# Design review: an antibody Fv against a methyltransferase DNA-binding domain

The binder covers a surface built from helices and neighbouring loops. The helices present aromatic and positively charged side chains, while the loops offer a mix of polar, charged and small hydrophobic residues. This surface belongs to a methylated-DNA-[protein]-cysteine S-methyltransferase DNA binding domain-containing protein from the Microgenomates group.

Target sequence: MTNQKLKLFDRVYETVKKIPEGKVMTYGQIAEILGTHDARKVGWAMHGNKDPRIPCHRVVNRKGAVAVNYAFGGGWKEQKMRLLSEGVKFKDEMHVDLKKYLWQIR

Starting Fv: VH: QITLKESGPTLVKPTQTLTLTCTFSGFSLDTDDLGMSWIRQPPGKALEWLASIDYDGYGFNNPSLKSRLTVTKDTSKNQVVLTMTNMDPVDTATYYCARFYDDTTRGYYFDIWGQGTLVTVSS VL: DIQMTQSPSSLSTSVGDRVTITCRASQDIFGYLAWYQQKPGKAPKLLIYAASILESGVASRFSGSGSGTDFTFTISSLQPEDVATYFCQQAGNHYLTFGQGTKLEIK

Predicted complex (target, then binder):
Amino acid sequence: MTNQKLKLFDRVYETVKKIPEGKVMTYGQIAEILGTHDARKVGWAMHGNKDPRIPCHRVVNRKGAVAVNYAFGGGWKEQKMRLLSEGVKFKDEMHVDLKKYLWQIR
Amino acid sequence: QITLKESGPTLVKPTQTLTLTCTFSGFSLDTDDLGMSWIRQPPGKALEWLASIDYDGYGFNNPSLKSRLTVTKDTSKNQVVLTMTNMDPVDTATYYCARFYDDTTRGYYFDIWGQGTLVTVSS
Amino acid sequence: DIQMTQSPSSLSTSVGDRVTITCRASQDIFGYLAWYQQKPGKAPKLLIYAASILESGVASRFSGSGSGTDFTFTISSLQPEDVATYFCQQAGNHYLTFGQGTKLEIK
């Protein structure tokens, strides 16, 4: 395992940990903060995460969609239930209302 | 209407360099969920991904072929170009360009394909 | 790299039958799986992405399921126009790979 790959995933997890309860970030937002143009790397890091304390459910796509392939149990419905439990509201079945819930660092 | 069309030589000799152009219309590579890819299919065999280039111009290649492949784009012409060096008869295949749709919540897939161009490598 | 193993390699069945094709990945691909249909002389056509989402305009008799390493593609009632080769494709890492294909024939 290369040292650069391990550093990228750890930096993803450190960024995701900072997302407050009741807020979300996008994969692209996280990729940009970490200096990568490839949001896929963020997605792979999130799906490879085995630490339940990392709030991966708080990451959505740029349209606010929850992940069909969300890793912890019930797919997108599980991610949605976790977000609803934190007070995050949806504008339709799968999309978070990003105008209200998108968190920007600072 | 979205269209993709491959163009280039249909016959090359062993050791020559292949250059293929994909010309697209009906969309722009200026959204961060789109890219263009090259995929080939030897006659009667499986599809093989070769290379992709994203909206940013960041390219990535099949590692088994990476020293032979270059993918570039020319946004002024709506073109993506594949260059593949040191062609061999085993590289005979239909070469496709395809739009690569990258949605981390829904997957990574090729939603629109060109018609393909058969490239034969023969002495 | 991630190897995709499709099963069966070919099958022949009757109009109206249920068809099932499987793909197995050599490691977890996190639901990043697509299914394609390819008719002779034509480019592949996307049917299903994210393991289970039907592409717009694709007939509802096609479906997909699965997670982890094991994925299933189903045609609920085979139609004559479904004669084709079907491929899965993974994107669980940088090195996109396709299954070797399943050739589907009638009778």

Every structure and every effect on binding described here comes from computation, not experiment. Numbering runs sequentially along each chain and follows no antibody scheme. Binder residues are marked VH or VL, and unmarked residues are the target's. Each mutant is compared with the parent sequence, meaning the best design up to that point.

## 1. VH Y108F

VH Tyr108, in CDR-H3, rests against Arg40. The Y108F change is predicted to hurt binding, and the mutant cannot be placed reliably on the target. Only the hydroxyl is removed, which suggests that it supports the loop or suits the polar surroundings of Arg40.

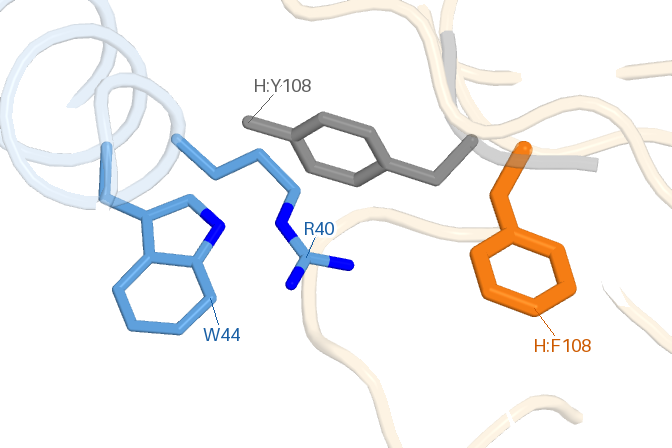
VH Y108F beside Arg40 and Trp44, with the old side chain gray, the new one orange and target residues blue. Only one of the repeated predictions is pictured each time, with dashes for its possible hydrogen bonds; the text goes by what most predictions agree on, which may be fewer bonds.

## 2. VL G92P

VL Gly92, in CDR-L3, just grazes Trp44. Bearing the G92P substitution, the binder is expected to bind less strongly. No dependable bound structure emerges. The loop may need glycine's small size or backbone freedom, and proline offers neither.

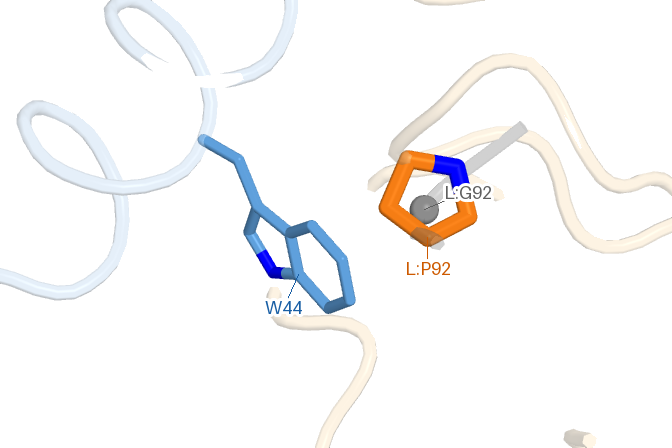
VL G92P beside the target's Trp44.

## 3. VL G92N

This swap puts a polar amide at the same position on the edge of Trp44. The short version for G92N: likely worse binding. The binding geometry is again uncertain. Asparagine tolerates some backbone shapes typical of glycine, so the trouble may be the added side chain itself.

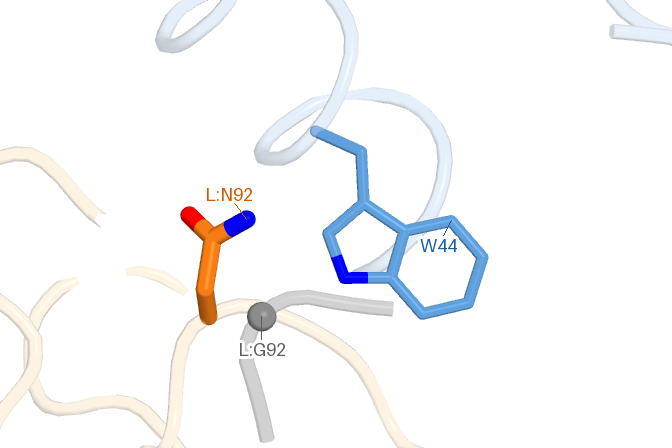
VL G92N with the target's Trp44.

## 4. VL G31P

VL Gly31, in CDR-L1, makes marginal contact with Asn69. The predicted effect of G31P on affinity is detrimental. There is no trustworthy complex to explain why, though proline could distort a loop whose flanking VL Phe30 and VL Tyr32 both meet the target.

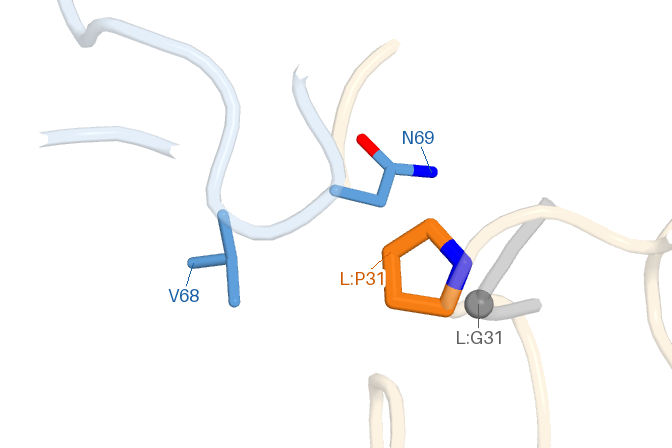
VL G31P laid onto the parent's pose, near Val68 and Asn69.

## 5. VH T104V

VH Thr104, in CDR-H3, lies against Tyr27 and Arg40. The T104V change is predicted to help binding, and this mutant becomes the parent sequence. Valine keeps Tyr27 and trades Arg40 for Ala39, while VL His94 picks up contact with Arg40. Replacing a hydroxyl with a methyl probably suits the nonpolar patch formed by Tyr27 and Ala39.

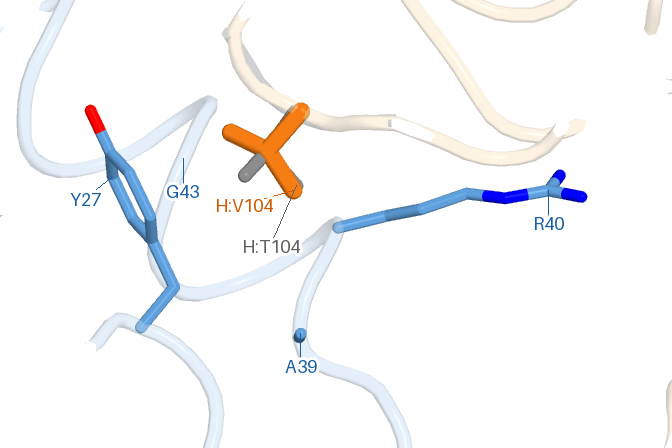
VH T104V among Tyr27, Ala39, Arg40 and Gly43.

## 6. VL N93D

VL Asn93, in CDR-L3, only brushes Trp44. With the N93D substitution, the binder is predicted to bind more strongly, and the swap is carried forward. Aspartate sits at the fringe of Lys5 and Trp44. Elsewhere, VL His94 shifts from Arg40 to Asp38, and VH Asp102 loses a salt bridge to Arg40. These contacts do not clearly explain the gain, although attraction to Lys5 may contribute.

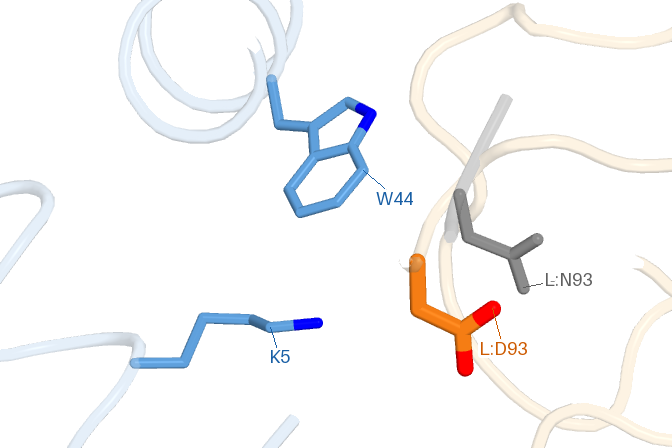
VL N93D near Lys5 and Trp44.

## 7. VH F60Y

VH Phe60, in CDR-H2, leans on Arg40. The short version for F60Y: likely little or no change in binding. Tyrosine contacts Asp38 instead, apparently an even trade, and the parent sequence keeps phenylalanine.

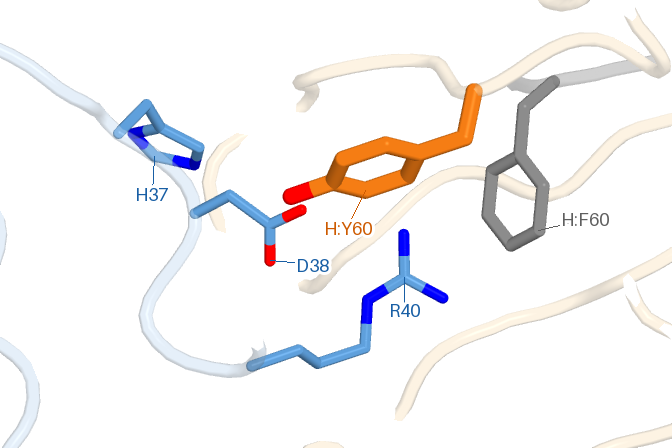
VH F60Y with His37, Asp38 and Arg40.

## 8. VH T105N

VH Thr105, in CDR-H3, nestles among Tyr27, Asn61, Val66 and Ala67, and its backbone hydrogen-bonds to those of Val68 and Asn69. The expected effect of T105N on affinity is detrimental. Asparagine keeps the backbone pairing and adds hydrogen bonds, including to Tyr27 and the Ala65 and Val66 backbones, but gives up packing against Tyr27 and Val66. The new bonds may not repay the loss of threonine's fit and the cost of burying an amide.

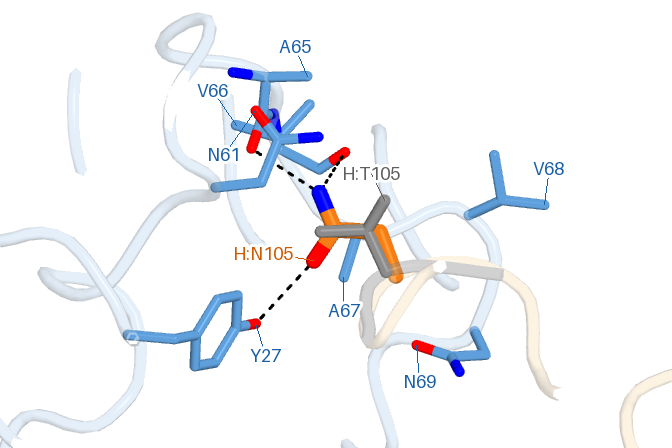
VH T105N with Tyr27, Asn61 and the loop from Ala65 to Asn69.

## 9. VL Y32L

VL Tyr32, in CDR-L1, lies against Trp44 and His47. The Y32L change is computed to hurt binding. Leucine reaches only His47, and VL His94 loses its packing with Asp38, though VH Val104 gains Arg40. A broad aromatic ring probably spans Trp44 and His47 better than a shorter, branched side chain.

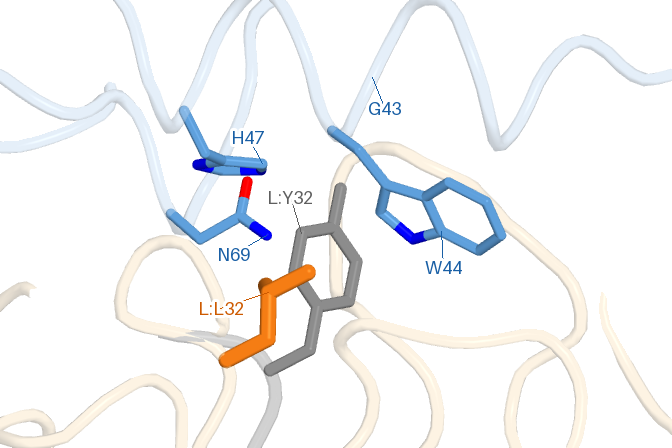
VL Y32L beside Gly43, Trp44, His47 and Asn69.

## 10. VH D103S

VH Asp103, in CDR-H3, has only a glancing contact with Asn61 in the parent sequence. Bearing D103S, the binder is predicted to hold the target less tightly. Serine finds no consistent partner, and VL Ile53 loses Val68, although VH Asp33 gains Lys63 and VH Val104 gains Arg40. Aspartate may help position the loop or complement the site's positive charge.

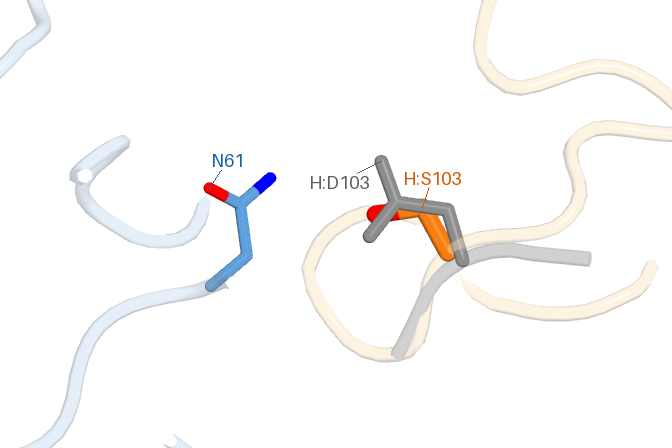
VH D103S beside the target's Asn61.

## 11. VL G92L

VL Gly92 now lightly touches both Lys5 and Trp44. The short version for G92L: likely much worse binding. Leucine packs against Trp44 and hydrogen-bonds to it through its backbone. Other contacts appear too, but VL Ala91 loses its own backbone bond to Trp44, and VL His94 lets go of Asp38. The added bulk seems to force CDR-L3 into a poorer arrangement.

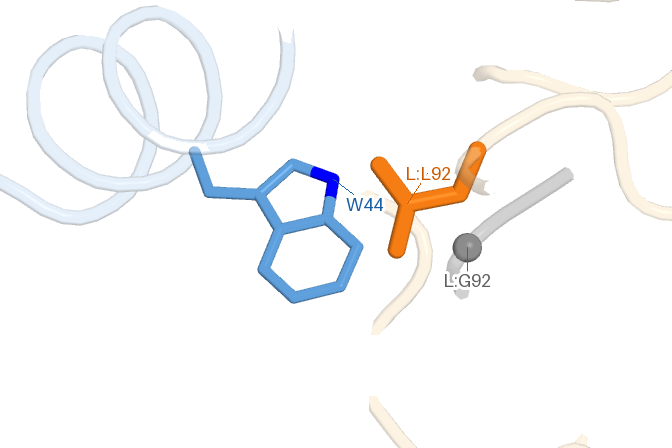
VL G92L beside Trp44, with the old binder laid onto the new pose.

## 12. VL G92W

This swap replaces the same glycine, at the margin of Lys5 and Trp44, with a large aromatic residue. The predicted effect on affinity is strongly detrimental. The mutant has no reliable placement, plausibly because the loop has no room for an indole ring.

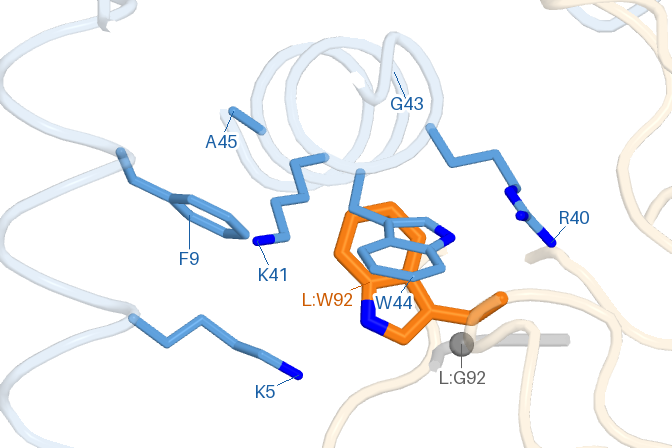
VL G92W laid onto the parent's pose, with target residues including Lys5, Phe9, Lys41 and Trp44.

## 13. VH T105A

VH Thr105 fills the space between Tyr27, Asn61, Val66 and Ala67. The T105A change is expected to hurt binding. Alanine loses Tyr27, Val66 and the backbone bond to Asn69. VH Tyr55 also loses Arg62, while VH Asp102 regains its salt bridge to Arg40. As with asparagine, the lost packing suggests that threonine's branched shape matters.

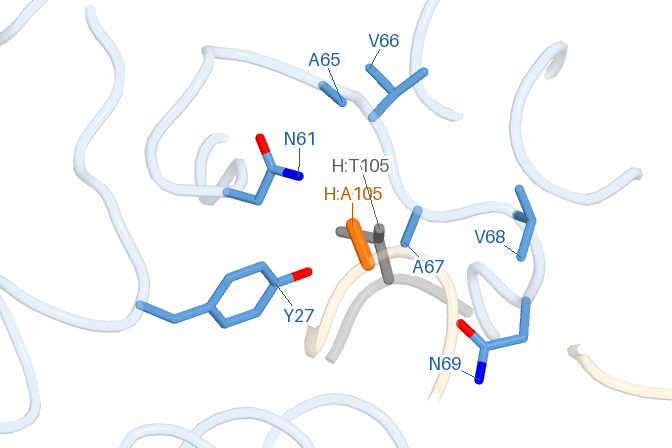
VH T105A with Tyr27, Asn61 and the loop from Ala65 to Asn69.

## 14. VL F30G

VL Phe30, in CDR-L1, sits against Met1, Phe9, Trp44 and Gly48. Bearing F30G, the binder is predicted to bind far less strongly, and no convincing complex emerges. Removing the ring probably uncovers this hydrophobic patch, and a glycine next to VL Gly31 may also loosen the loop.

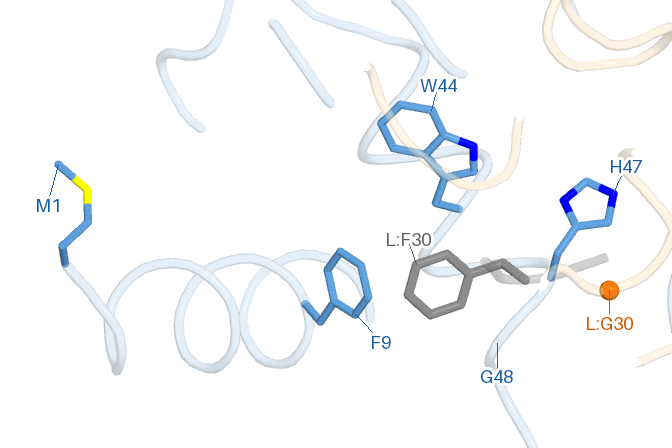
VL F30G among Met1, Phe9, Trp44, His47 and Gly48.

## 15. VL H94D

VL His94, in CDR-L3, hydrogen-bonds to Asp38 and rests against both Asp38 and Trp44. The short version for H94D: likely better binding, so the swap joins the parent sequence. Aspartate forms a salt bridge with Lys41 and a backbone hydrogen bond to Arg40, while VL Asp93 gains a salt bridge with Lys5. Pairing with these lysines appears to outweigh the repulsion from nearby Asp38.

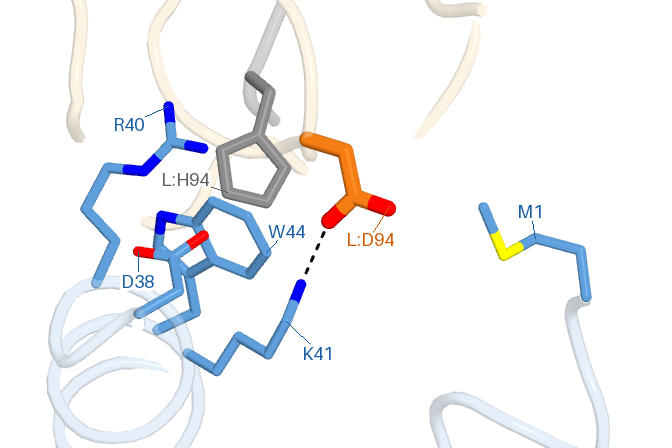
VL H94D with Met1, Asp38, Arg40, Lys41 and Trp44.

## 16. VL G92R

In this parent sequence, the backbone of VL Gly92 hydrogen-bonds to Lys5. The computed effect of G92R on affinity is strongly detrimental. That bond switches to Trp44, VL Asp94 exchanges its backbone bond to Arg40 for a salt bridge, and VH Val104 and VH Thr105 lose backbone bonds to Asn69. A side chain here again seems to disturb the fit, and positive charge near the target's lysines may add to the cost.

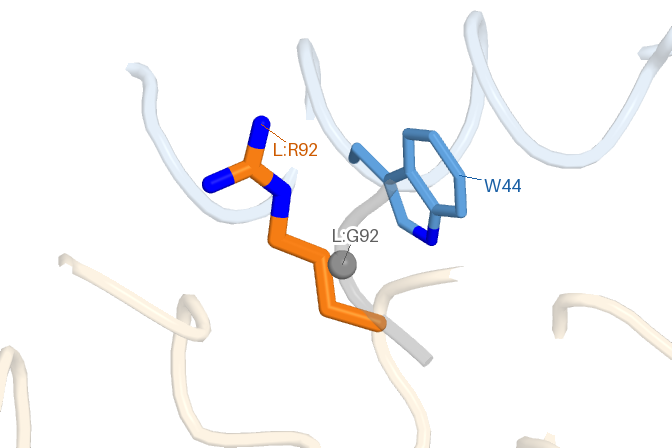
VL G92R beside the target's Trp44.

## 17. VH R106E

VH Arg106, in CDR-H3, only skims Asn69. The R106E change is predicted to hurt binding. Glutamate's contact is just as slight, but VH Val104 loses its backbone bond to Asn69, and VH Thr105 loses both its packing with Asn61 and its backbone pairing with Val68. The charge reversal probably acts indirectly, by unsettling the loop.

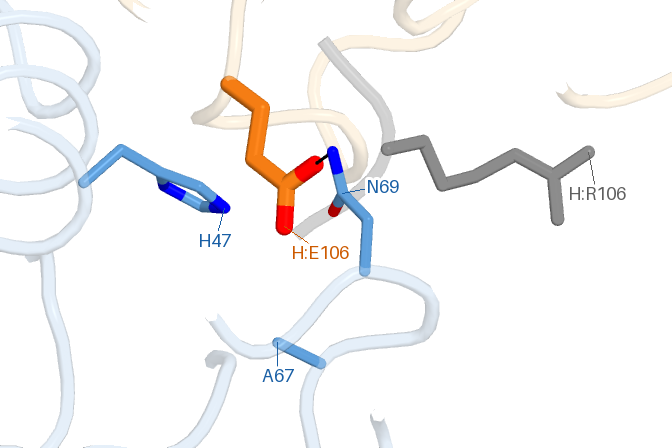
VH R106E near His47, Ala67 and Asn69, with the old binder laid onto the new pose.

## The resulting design and what the target favors

The best design of the series is VH T104V + VL N93D + VL H94D. It is predicted to bind far better than the starting Fv, and its interface is modelled with confidence.

Final Fv: VH: QITLKESGPTLVKPTQTLTLTCTFSGFSLDTDDLGMSWIRQPPGKALEWLASIDYDGYGFNNPSLKSRLTVTKDTSKNQVVLTMTNMDPVDTATYYCARFYDDVTRGYYFDIWGQGTLVTVSS VL: DIQMTQSPSSLSTSVGDRVTITCRASQDIFGYLAWYQQKPGKAPKLLIYAASILESGVASRFSGSGSGTDFTFTISSLQPEDVATYFCQQAGDDYLTFGQGTKLEIK

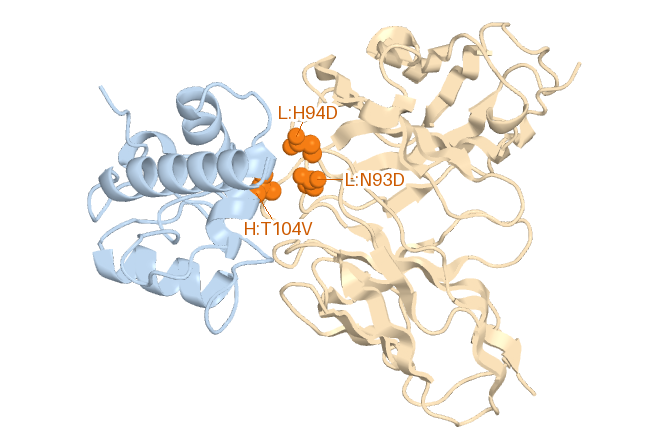
The final complex, with the target pale blue, the binder pale orange and side chains that differ from the start as orange spheres.

In VH, the predictions favor compact, branched side chains against Tyr27: nonpolar VH Val104, which also meets Ala39, and VH Thr105, whose backbone pairs with Val68 and Asn69. They also favor keeping VH Asp103, VH Arg106 and the hydroxyl of VH Tyr108. In the final model, VH Asp32 and VH Asp33 form salt bridges with Arg62 and Lys63, though no mutant tests them.

In VL, they favor the aromatic rings of VL Phe30 and VL Tyr32 around Trp44, and the acidic VL Asp93 and VL Asp94 facing Lys5 and Lys41. Glycine is preferred at VL position 92, where every replacement tried lowers predicted binding, and leucine, tryptophan and arginine do so sharply. The predictions argue against adding bulk there, putting proline at VL position 31, removing the CDR-L1 rings, or trading the close fit of VH Thr105 for extra hydrogen bonds.